# A nanobody against a DUF4145 domain-containing protein

The target is a DUF4145 domain-containing protein from Marinobacter flavimaris.

Target sequence: MFMQNKDEPNRTLIRALLSGDELSMVVRSHIKVEEQVDHFLVLHVVSYKHLEKISLTFAEKCLLAVALGMDEDLIKPLSTLGNIRNKFAHKTDSELTKSDVNNFYKAFSATGKEVLQETIATNSDRPEQLARKYNDMSIREKFALMTIYLHSNIRGLVHDEVERMNALNNEGSL

Starting nanobody, numbered sequentially along the chain: QVQLVESGGGLVQPGRSLRLSCAASGYNISKALLAWYRQAPGKQRELVASILSEDIIDYADSVKGRFTISRDNGKNTVYLQMNSLKPEDTAVYYCNVLRYEYWGQGTQVTVSS

This is the structural model for those sequences.
Amino acid sequence: MFMQNKDEPNRTLIRALLSGDELSMVVRSHIKVEEQVDHFLVLHVVSYKHLEKISLTFAEKCLLAVALGMDEDLIKPLSTLGNIRNKFAHKTDSELTKSDVNNFYKAFSATGKEVLQETIATNSDRPEQLARKYNDMSIREKFALMTIYLHSNIRGLVHDEVERMNALNNEGSL
Amino acid sequence: QVQLVESGGGLVQPGRSLRLSCAASGYNISKALLAWYRQAPGKQRELVASILSEDIIDYADSVKGRFTISRDNGKNTVYLQMNSLKPEDTAVYYCNVLRYEYWGQGTQVTVSS
């Protein structure tokens, strides 16, 4: 359990990611992050129904999202997540390695790395156990944390835009 | 061509419940920002609830805890479950796809003794 996340959807996602095998975790992570990229595009593209007909790849969606105002610091971690997912798509016996999570970590901005390093992990079944910092986390815990951070950043941008659009509709002539 | 059709309104006593439906055609609502608005006579149209995903949902303060917005992507339909209805909820209710300005014709909800 990660102690910097107070959002209930993040806690549910953390449990789902850590409860399955590595293939399930990697696939679910990619799906959940792509859903947030899709939400971002829905809100920032004038005609999403026409965009949907183009059938963009995940990489193309991420580049378009940055072109439309998503933080460019997210491109490298998004690309790295996509690469890890592609590794699992090619080989049924793929494993999530220390190199994979180190590459994922290196892709984050300095601010992102600071947040990851300050996060505390505890065993939810034994909360009295010593809290672990990033370097003491397992490979699976490191991957899940980086996924949650990436997911939460994009979800935050999506949520802010929904609030902005709702405020405009209440004040505008509809 | 996009069409939105609201249904499920009616006359009910205070404290009762209604479920409004908005069936969409010509547009896939699964990734859309969907909303319910209402307009009482002589008042401005106001946001009641909006949904982008199951974890990105907003409600007006006056309806929090009583109303629930949801969607069924298989039926291309958005719902508004309205519990513990009050006379102040009396209005025409409209569904909307935000940013694209598609509106339905509305459905009347009247809460009266």
């Amino acid at each position: 359990m990660f102690m910097q996340n107070k959002d209930e959807p993040n806690r549910t996602l953390i449990r789902a990611l850590l409860s399955g095998d590595e293939l399930s975790m990697v696939v679910r992570s990619h799906i959940k992050v792509e859903e947030q990229v899709d939400h971002f595009l829905v809100l920032h593209v004038v005609s999403y129904k026409h965009l949907e007909k183009i059938s963009l790849t995940f990489a193309e969606k991420c580049l378009l999202a940055v072109a439309l105002g998503m933080d460019e610091d997210l491109i490298k971690p998004l690309s790295t997540l996509g690469n890890i997912r592609n590794k699992f798509a090619h080989k049924t016996d793929s494993e999530l390695t220390k190199s994979d999570v180190n590459n994922f970590y290196k892709a984050f901005s300095a601010t992102g790395k600071e947040v990851l390093q300050e996060t505390i992990a505890t065993n939810s079944d034994r909360p009295e156990q010593l809290a672990r910092k990033y370097n003491d986390m397992s490979i699976r815990e490191k991957f899940a944390l980086m996924t949650i951070y990436l997911h939460s950043n994009i979800r935050g941008l999506v949520h802010d835009e929904v609030e902005r659009m709702n405020a405009l509709n209440n004040e505008g002539s509809l | 061509q996009v069409q939105l059709v609201e249904s499920g309104g009616g006359l009910v006593q205070p404290g009762r419940s209604l479920r409004l439906s908005c069936a969409a055609s010509g547009y896939n609502i699964s990734k859309a920002l969907l909303a319910w608005y209402r307009q009482a006579p002589g008042k401005q149209r106001e946001l009641v609830a909006s949904i982008l995903s199951e974890d990105i949902i907003d409600y007006a303060d006056s309806v929090k805890g009583r109303f629930t917005i949801s969607r069924d992507n298989g039926k291309n339909t958005v719902y508004l479950q309205m519990n513990s209805l009050k006379p102040e909820d009396t209005a025409v209710y409209y569904c909307n796809v935000l940013r694209y300005e598609y509106w339905g014709q509305g459905t009347q909800v009247t809460v009266s003794s």

Every structure and binding effect described here is a computational prediction rather than a measurement.

## Contacts across the CDRs

With Y27→W and D55→W, the predicted complex is likely no different in strength from that of the running best, the starting nanobody. Binder Y27 has no steady partner, whereas W27 lies against target K49. At binder position 55, a backbone hydrogen bond to target R155 gives way to packing on target P9. The extra aromatic contact brings no net gain, and neither mutation is kept.

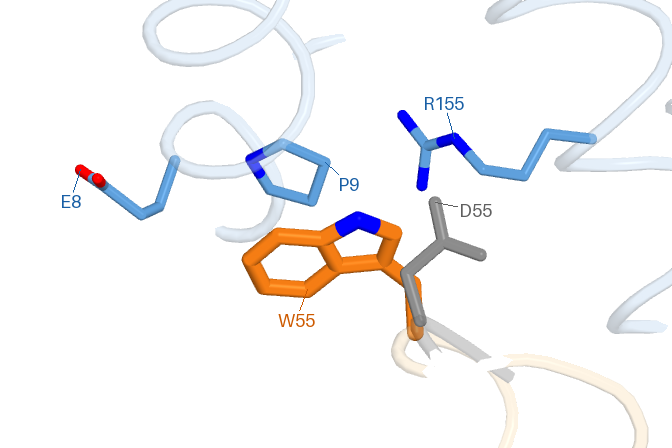
D55→W beside target E8, P9 and R155, with the old side chain gray, the new one orange and target residues blue. These views use one predicted model apiece and draw its polar contacts as dashes; the text counts only contacts that most of the models share.

For G26→N, L52→Q, D58→G and L98→I, the predicted binding outlook is strongly negative. No reliable pose emerges. Binder L52 normally rests on target H39 and L43, and a polar glutamine may suit that patch poorly, though any of the mutations could contribute.

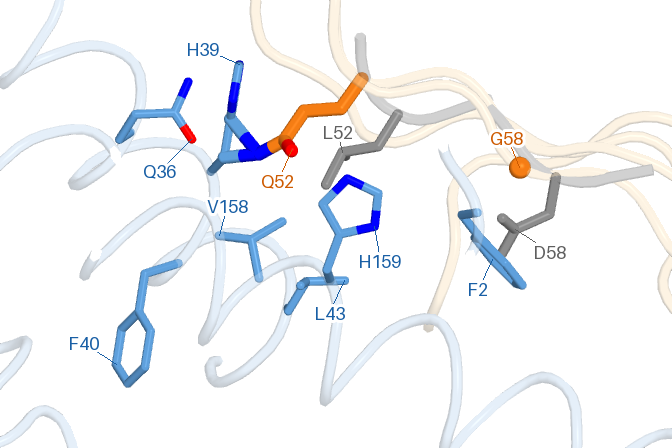
L52→Q and D58→G near target Q36, H39, F40, L43 and H159.

With K31→L and Y100→P included, the binder is expected to track the running best closely. L31 still packs on target Y48 but gives up the lysine's hydrogen bond to it and its salt bridge with target D38. P100 only grazes target V46, losing the tyrosine's hydrogen bonds to the V46 and Y48 backbone. These polar contacts seem dispensable, but the pair is not adopted.

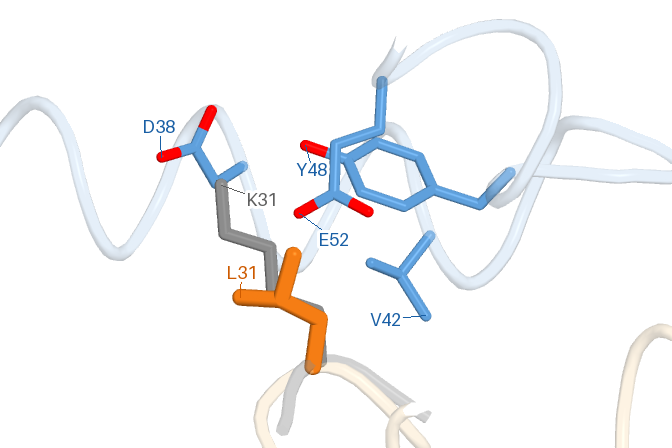
K31→L among target D38, V42, Y48 and E52.

For S50→T, I56→K, D58→K and R99→F, the model expects binding to fall sharply. The design has no dependable pose. In the running best, binder S50 hydrogen-bonds to target N166, I56 packs on target V158, and R99 bonds to the target L43 backbone. Phenylalanine cannot donate that bond, and lysine is a doubtful partner for valine, but the causes cannot be separated.

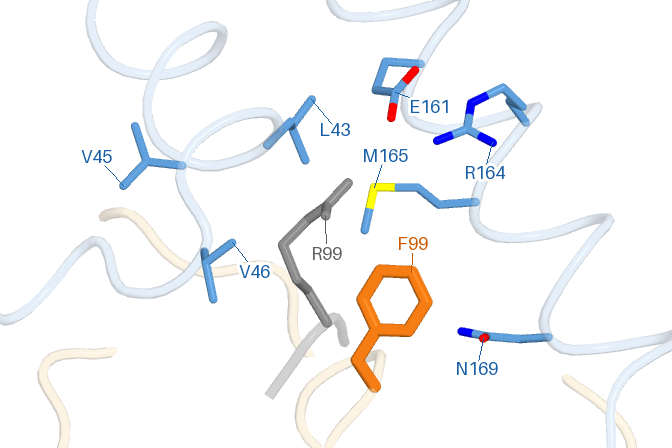
R99→F laid onto the earlier design's pose, near target L43, V45, V46 and M165.

## CDR3 and the neighboring loops

The complex bearing L98→H is predicted to be about as tight as the running best. Binder residue 98 moves from target N169 to target Y48. Binder Y27 and E101 gain hydrogen bonds to target E52 and S47, while L33 loses target V162 and Y37 loses its packing on N169. The exchange appears to even out, and leucine stays.

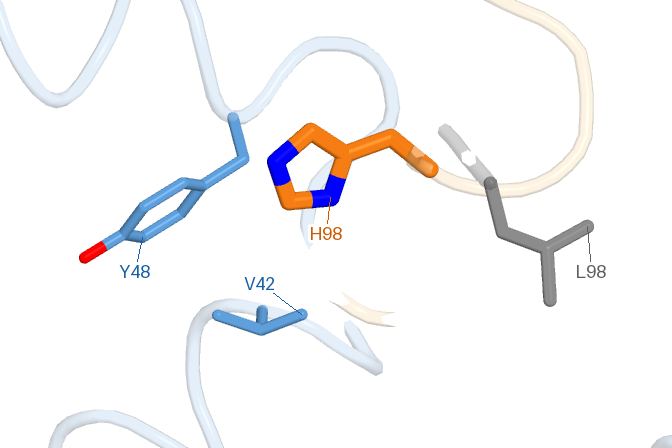
L98→H near target V42 and Y48, with the old binder laid onto the new pose.

The computed outlook for L33→I with Y100→L is negative. The pose becomes uncertain. Binder L33 sits against target L43, V162 and M165, a hydrophobic cluster that may fit isoleucine's earlier branch badly. Position 100 has already tolerated proline, so I suspect position 33, without proof.

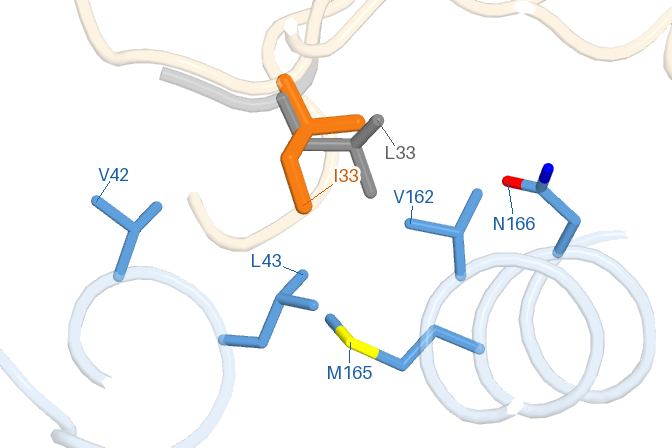
L33→I among target V42, L43, V162, M165 and N166.

As long as it carries I56→L, the binder is predicted to underperform the running best. Binder I56 packs on target V158, and with leucine the model cannot settle on a pose. The two side chains match in size and are both hydrophobic, so shape is the likely issue.

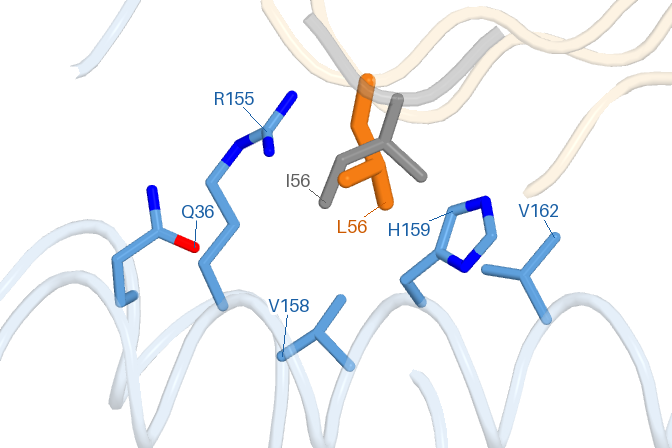
I56→L beside target R155, V158, H159 and V162.

For Y100→P alone, the model expects binding to hold. Proline again forfeits the hydrogen bonds to the target V46 and Y48 backbone, along with packing on target S47, while binder W103 picks up target N169. The tyrosine appears unnecessary, but with no gain the running best is unchanged.

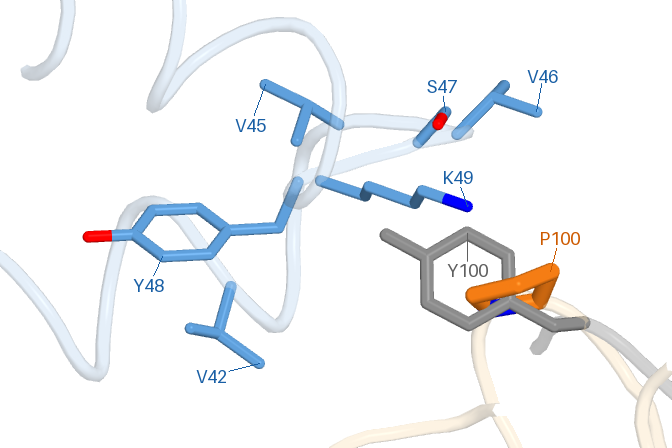
Y100→P beside target V46, S47, Y48 and K49.

With S50→N, D55→V, R99→T and Y100→F, the complex is predicted to be much looser. There is no trustworthy pose to inspect. Threonine is probably too short to reproduce binder R99's reach to target L43 and M165, and asparagine may disturb the bond from position 50 to target N166. Neither is tested alone.

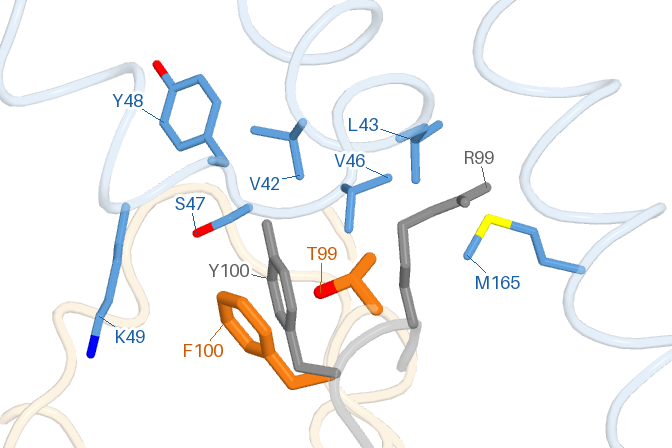
R99→T and Y100→F laid onto the earlier design's pose, near target L43, V46, Y48 and M165.

## Around target R155 and V42

The predicted outlook for D55→L is negative. No convincing pose forms. Binder D55 meets target R155 through a backbone hydrogen bond, and the design with tryptophan here held up, so lost charge is an incomplete explanation. The contacts do not account for this result.

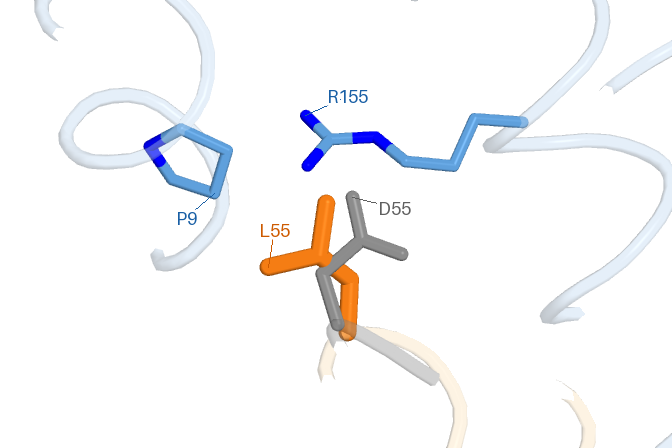
D55→L near target P9 and R155.

With A32→L, the binder is expected to outbind the running best. Alanine makes no steady contact and leucine only brushes target V42, so the benefit is probably indirect, perhaps through reseating the loops. Binder Y27 gains a hydrogen bond to target E52, L98 trades target N169 for L43, and R99 shifts its packing from target M165 to V46. This design becomes the running best.

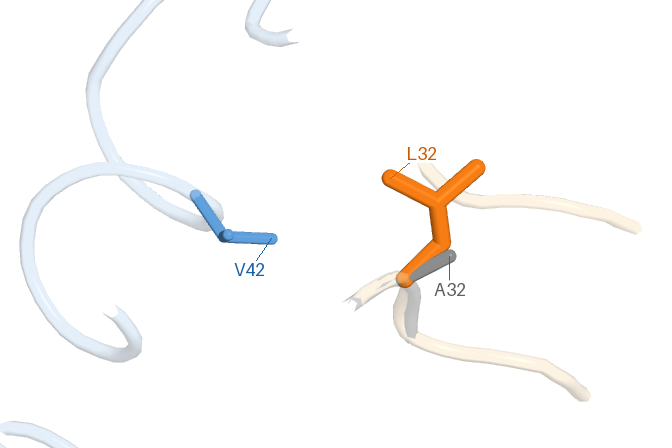
A32→L beside target V42.

For Y27→D, L52→V, D55→Q and L98→I, the model expects a steep fall in binding. The pose is unresolved. Aspartate at binder position 27 could repel target E52, and valine may not reach target H39 and L43 as L52 does. Both are plausible contributors, though neither is isolated.

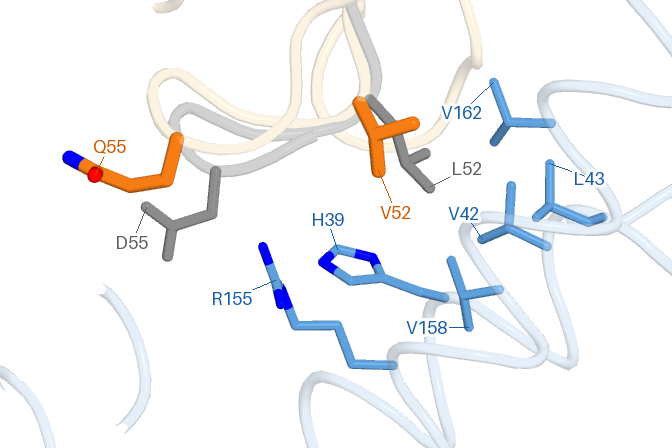
L52→V and D55→Q laid onto the earlier design's pose, near target H39, L43 and R155.

## Around target L43

The complex bearing S50→R, S53→L, N96→H and R99→V is predicted to be far looser than with the running best. The model finds no secure placement. Binder R99 by now hydrogen-bonds to the backbone of target L43 and V45, which a valine side chain cannot do. A long arginine may also crowd the spot where binder S50 meets target N166.

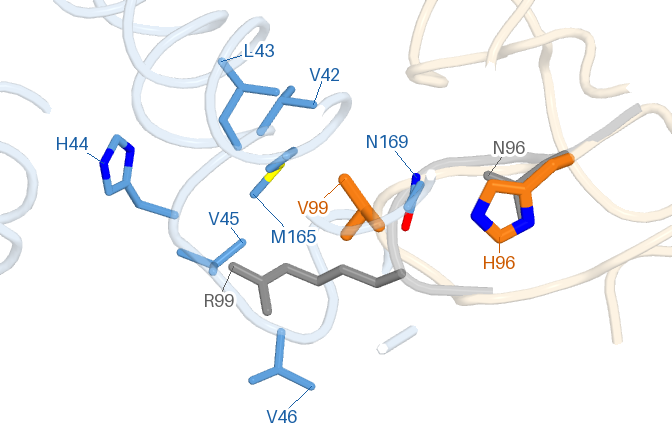
R99→V and N96→H laid onto the earlier design's pose, near target L43, V45, V46 and N169.

For L33→I with R99→S, the computed outlook is strongly negative. Again no firm pose results. Both original binder residues engage target L43, L33 by packing and R99 by a bond to its backbone. Serine lacks arginine's length, but isoleucine 33 has also appeared in a weaker design, so the blame may be shared.

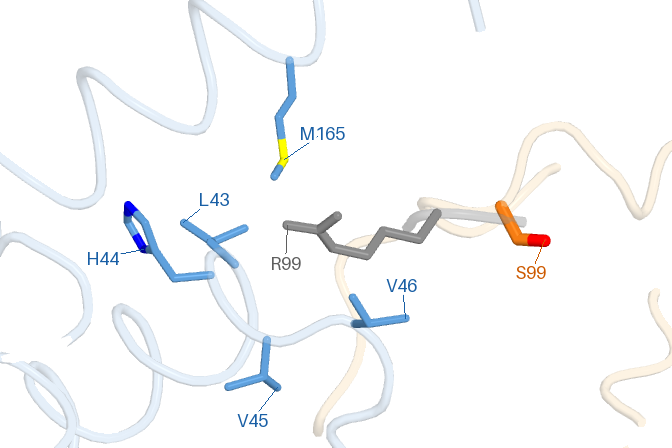
R99→S laid onto the earlier design's pose, near target L43, H44, V45, V46 and M165.

## Along the target helix from H159 to N169

With L34→V and D58→I, the binder is predicted to outbind the running best. Binder position 34 has no steady target contact before or after. D58, however, sits near the like charge of target E163, and I58 replaces that with packing on target H159, V162 and E163. This probably drives the gain, though it is not tested alone. Glycine and lysine also removed the acid, in much weaker designs with other mutations, so losing the charge guarantees nothing. Both mutations are carried forward.

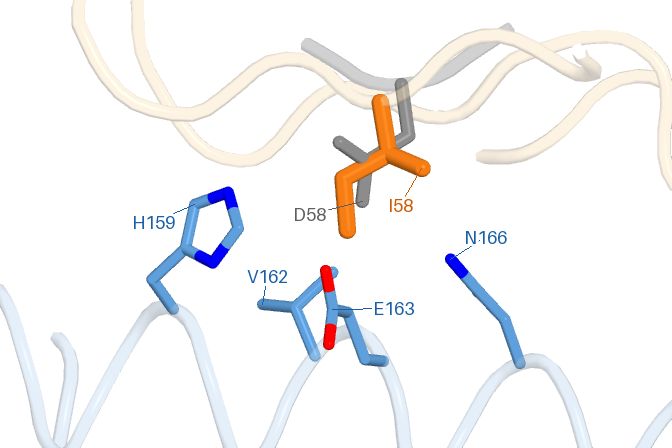
D58→I against target H159, V162, E163 and N166.

For Y27→L, K31→L, L98→H and Y100→P, the model expects binding to rise. Binder H98 keeps the packing on target M165, leaves L43 and adds a hydrogen bond to target N169, while binder L33 regains M165. L31 packs on target Y48, and P100 skims target V46 where tyrosine no longer made steady contact. Positions 27 and 31 both give up polar contacts with target E52. The mutations at 31, 98 and 100 were neutral earlier, so the gain may depend on their combination, on L27 or on the changed background. All are kept.

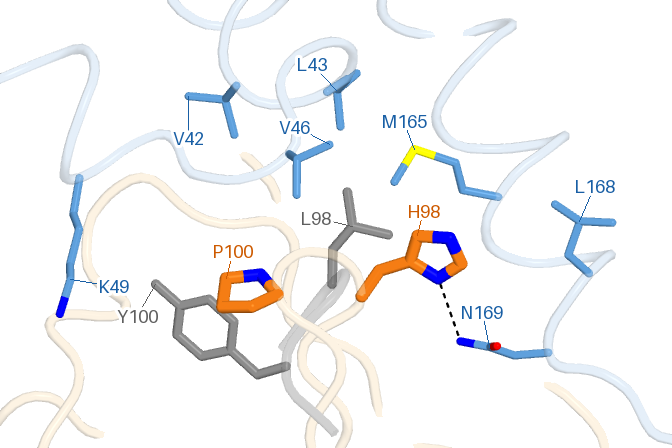
L98→H and Y100→P near target L43, V46, M165 and N169.

## The assembled interface

That design is the best overall, with a confidently modelled interface and far better predicted binding than the start. It carries Y27→L, K31→L, A32→L, L34→V, D58→I, L98→H and Y100→P.

Final nanobody: QVQLVESGGGLVQPGRSLRLSCAASGLNISLLLVAWYRQAPGKQRELVASILSEDIIIYADSVKGRFTISRDNGKNTVYLQMNSLKPEDTAVYYCNVHRPEYWGQGTQVTVSS

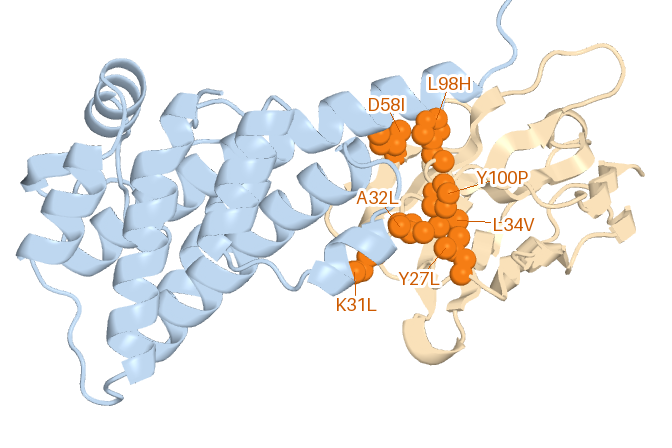
The final complex, with the target pale blue, the binder pale orange and side chains that differ from the start as orange spheres.

## What this target wants

The predictions favor hydrophobic cover over target H39, L43, V158, V162 and M165. On the binder, that means leucine at 33 and 52 and isoleucine at 56 and 58, with leucine at 32 apparently helping indirectly. Shape seems to matter, since even leucine for I56 lowers predicted binding.

Around that patch, they favor a small hydroxyl at binder 50 for target N166, arginine at 99 for the target L43 backbone and, in the final context, histidine at 98 for target N169. Binder D55 is worth retaining, as it ends up in a salt bridge with target K32. Binder positions 27, 31 and 100 are more forgiving.

The predictions argue against an acid facing target E163 and against leucine at binder 55. Replacing binder L33, S50, L52 or R99 also looks risky: every design that does so is predicted to bind worse, although each carries other mutations too.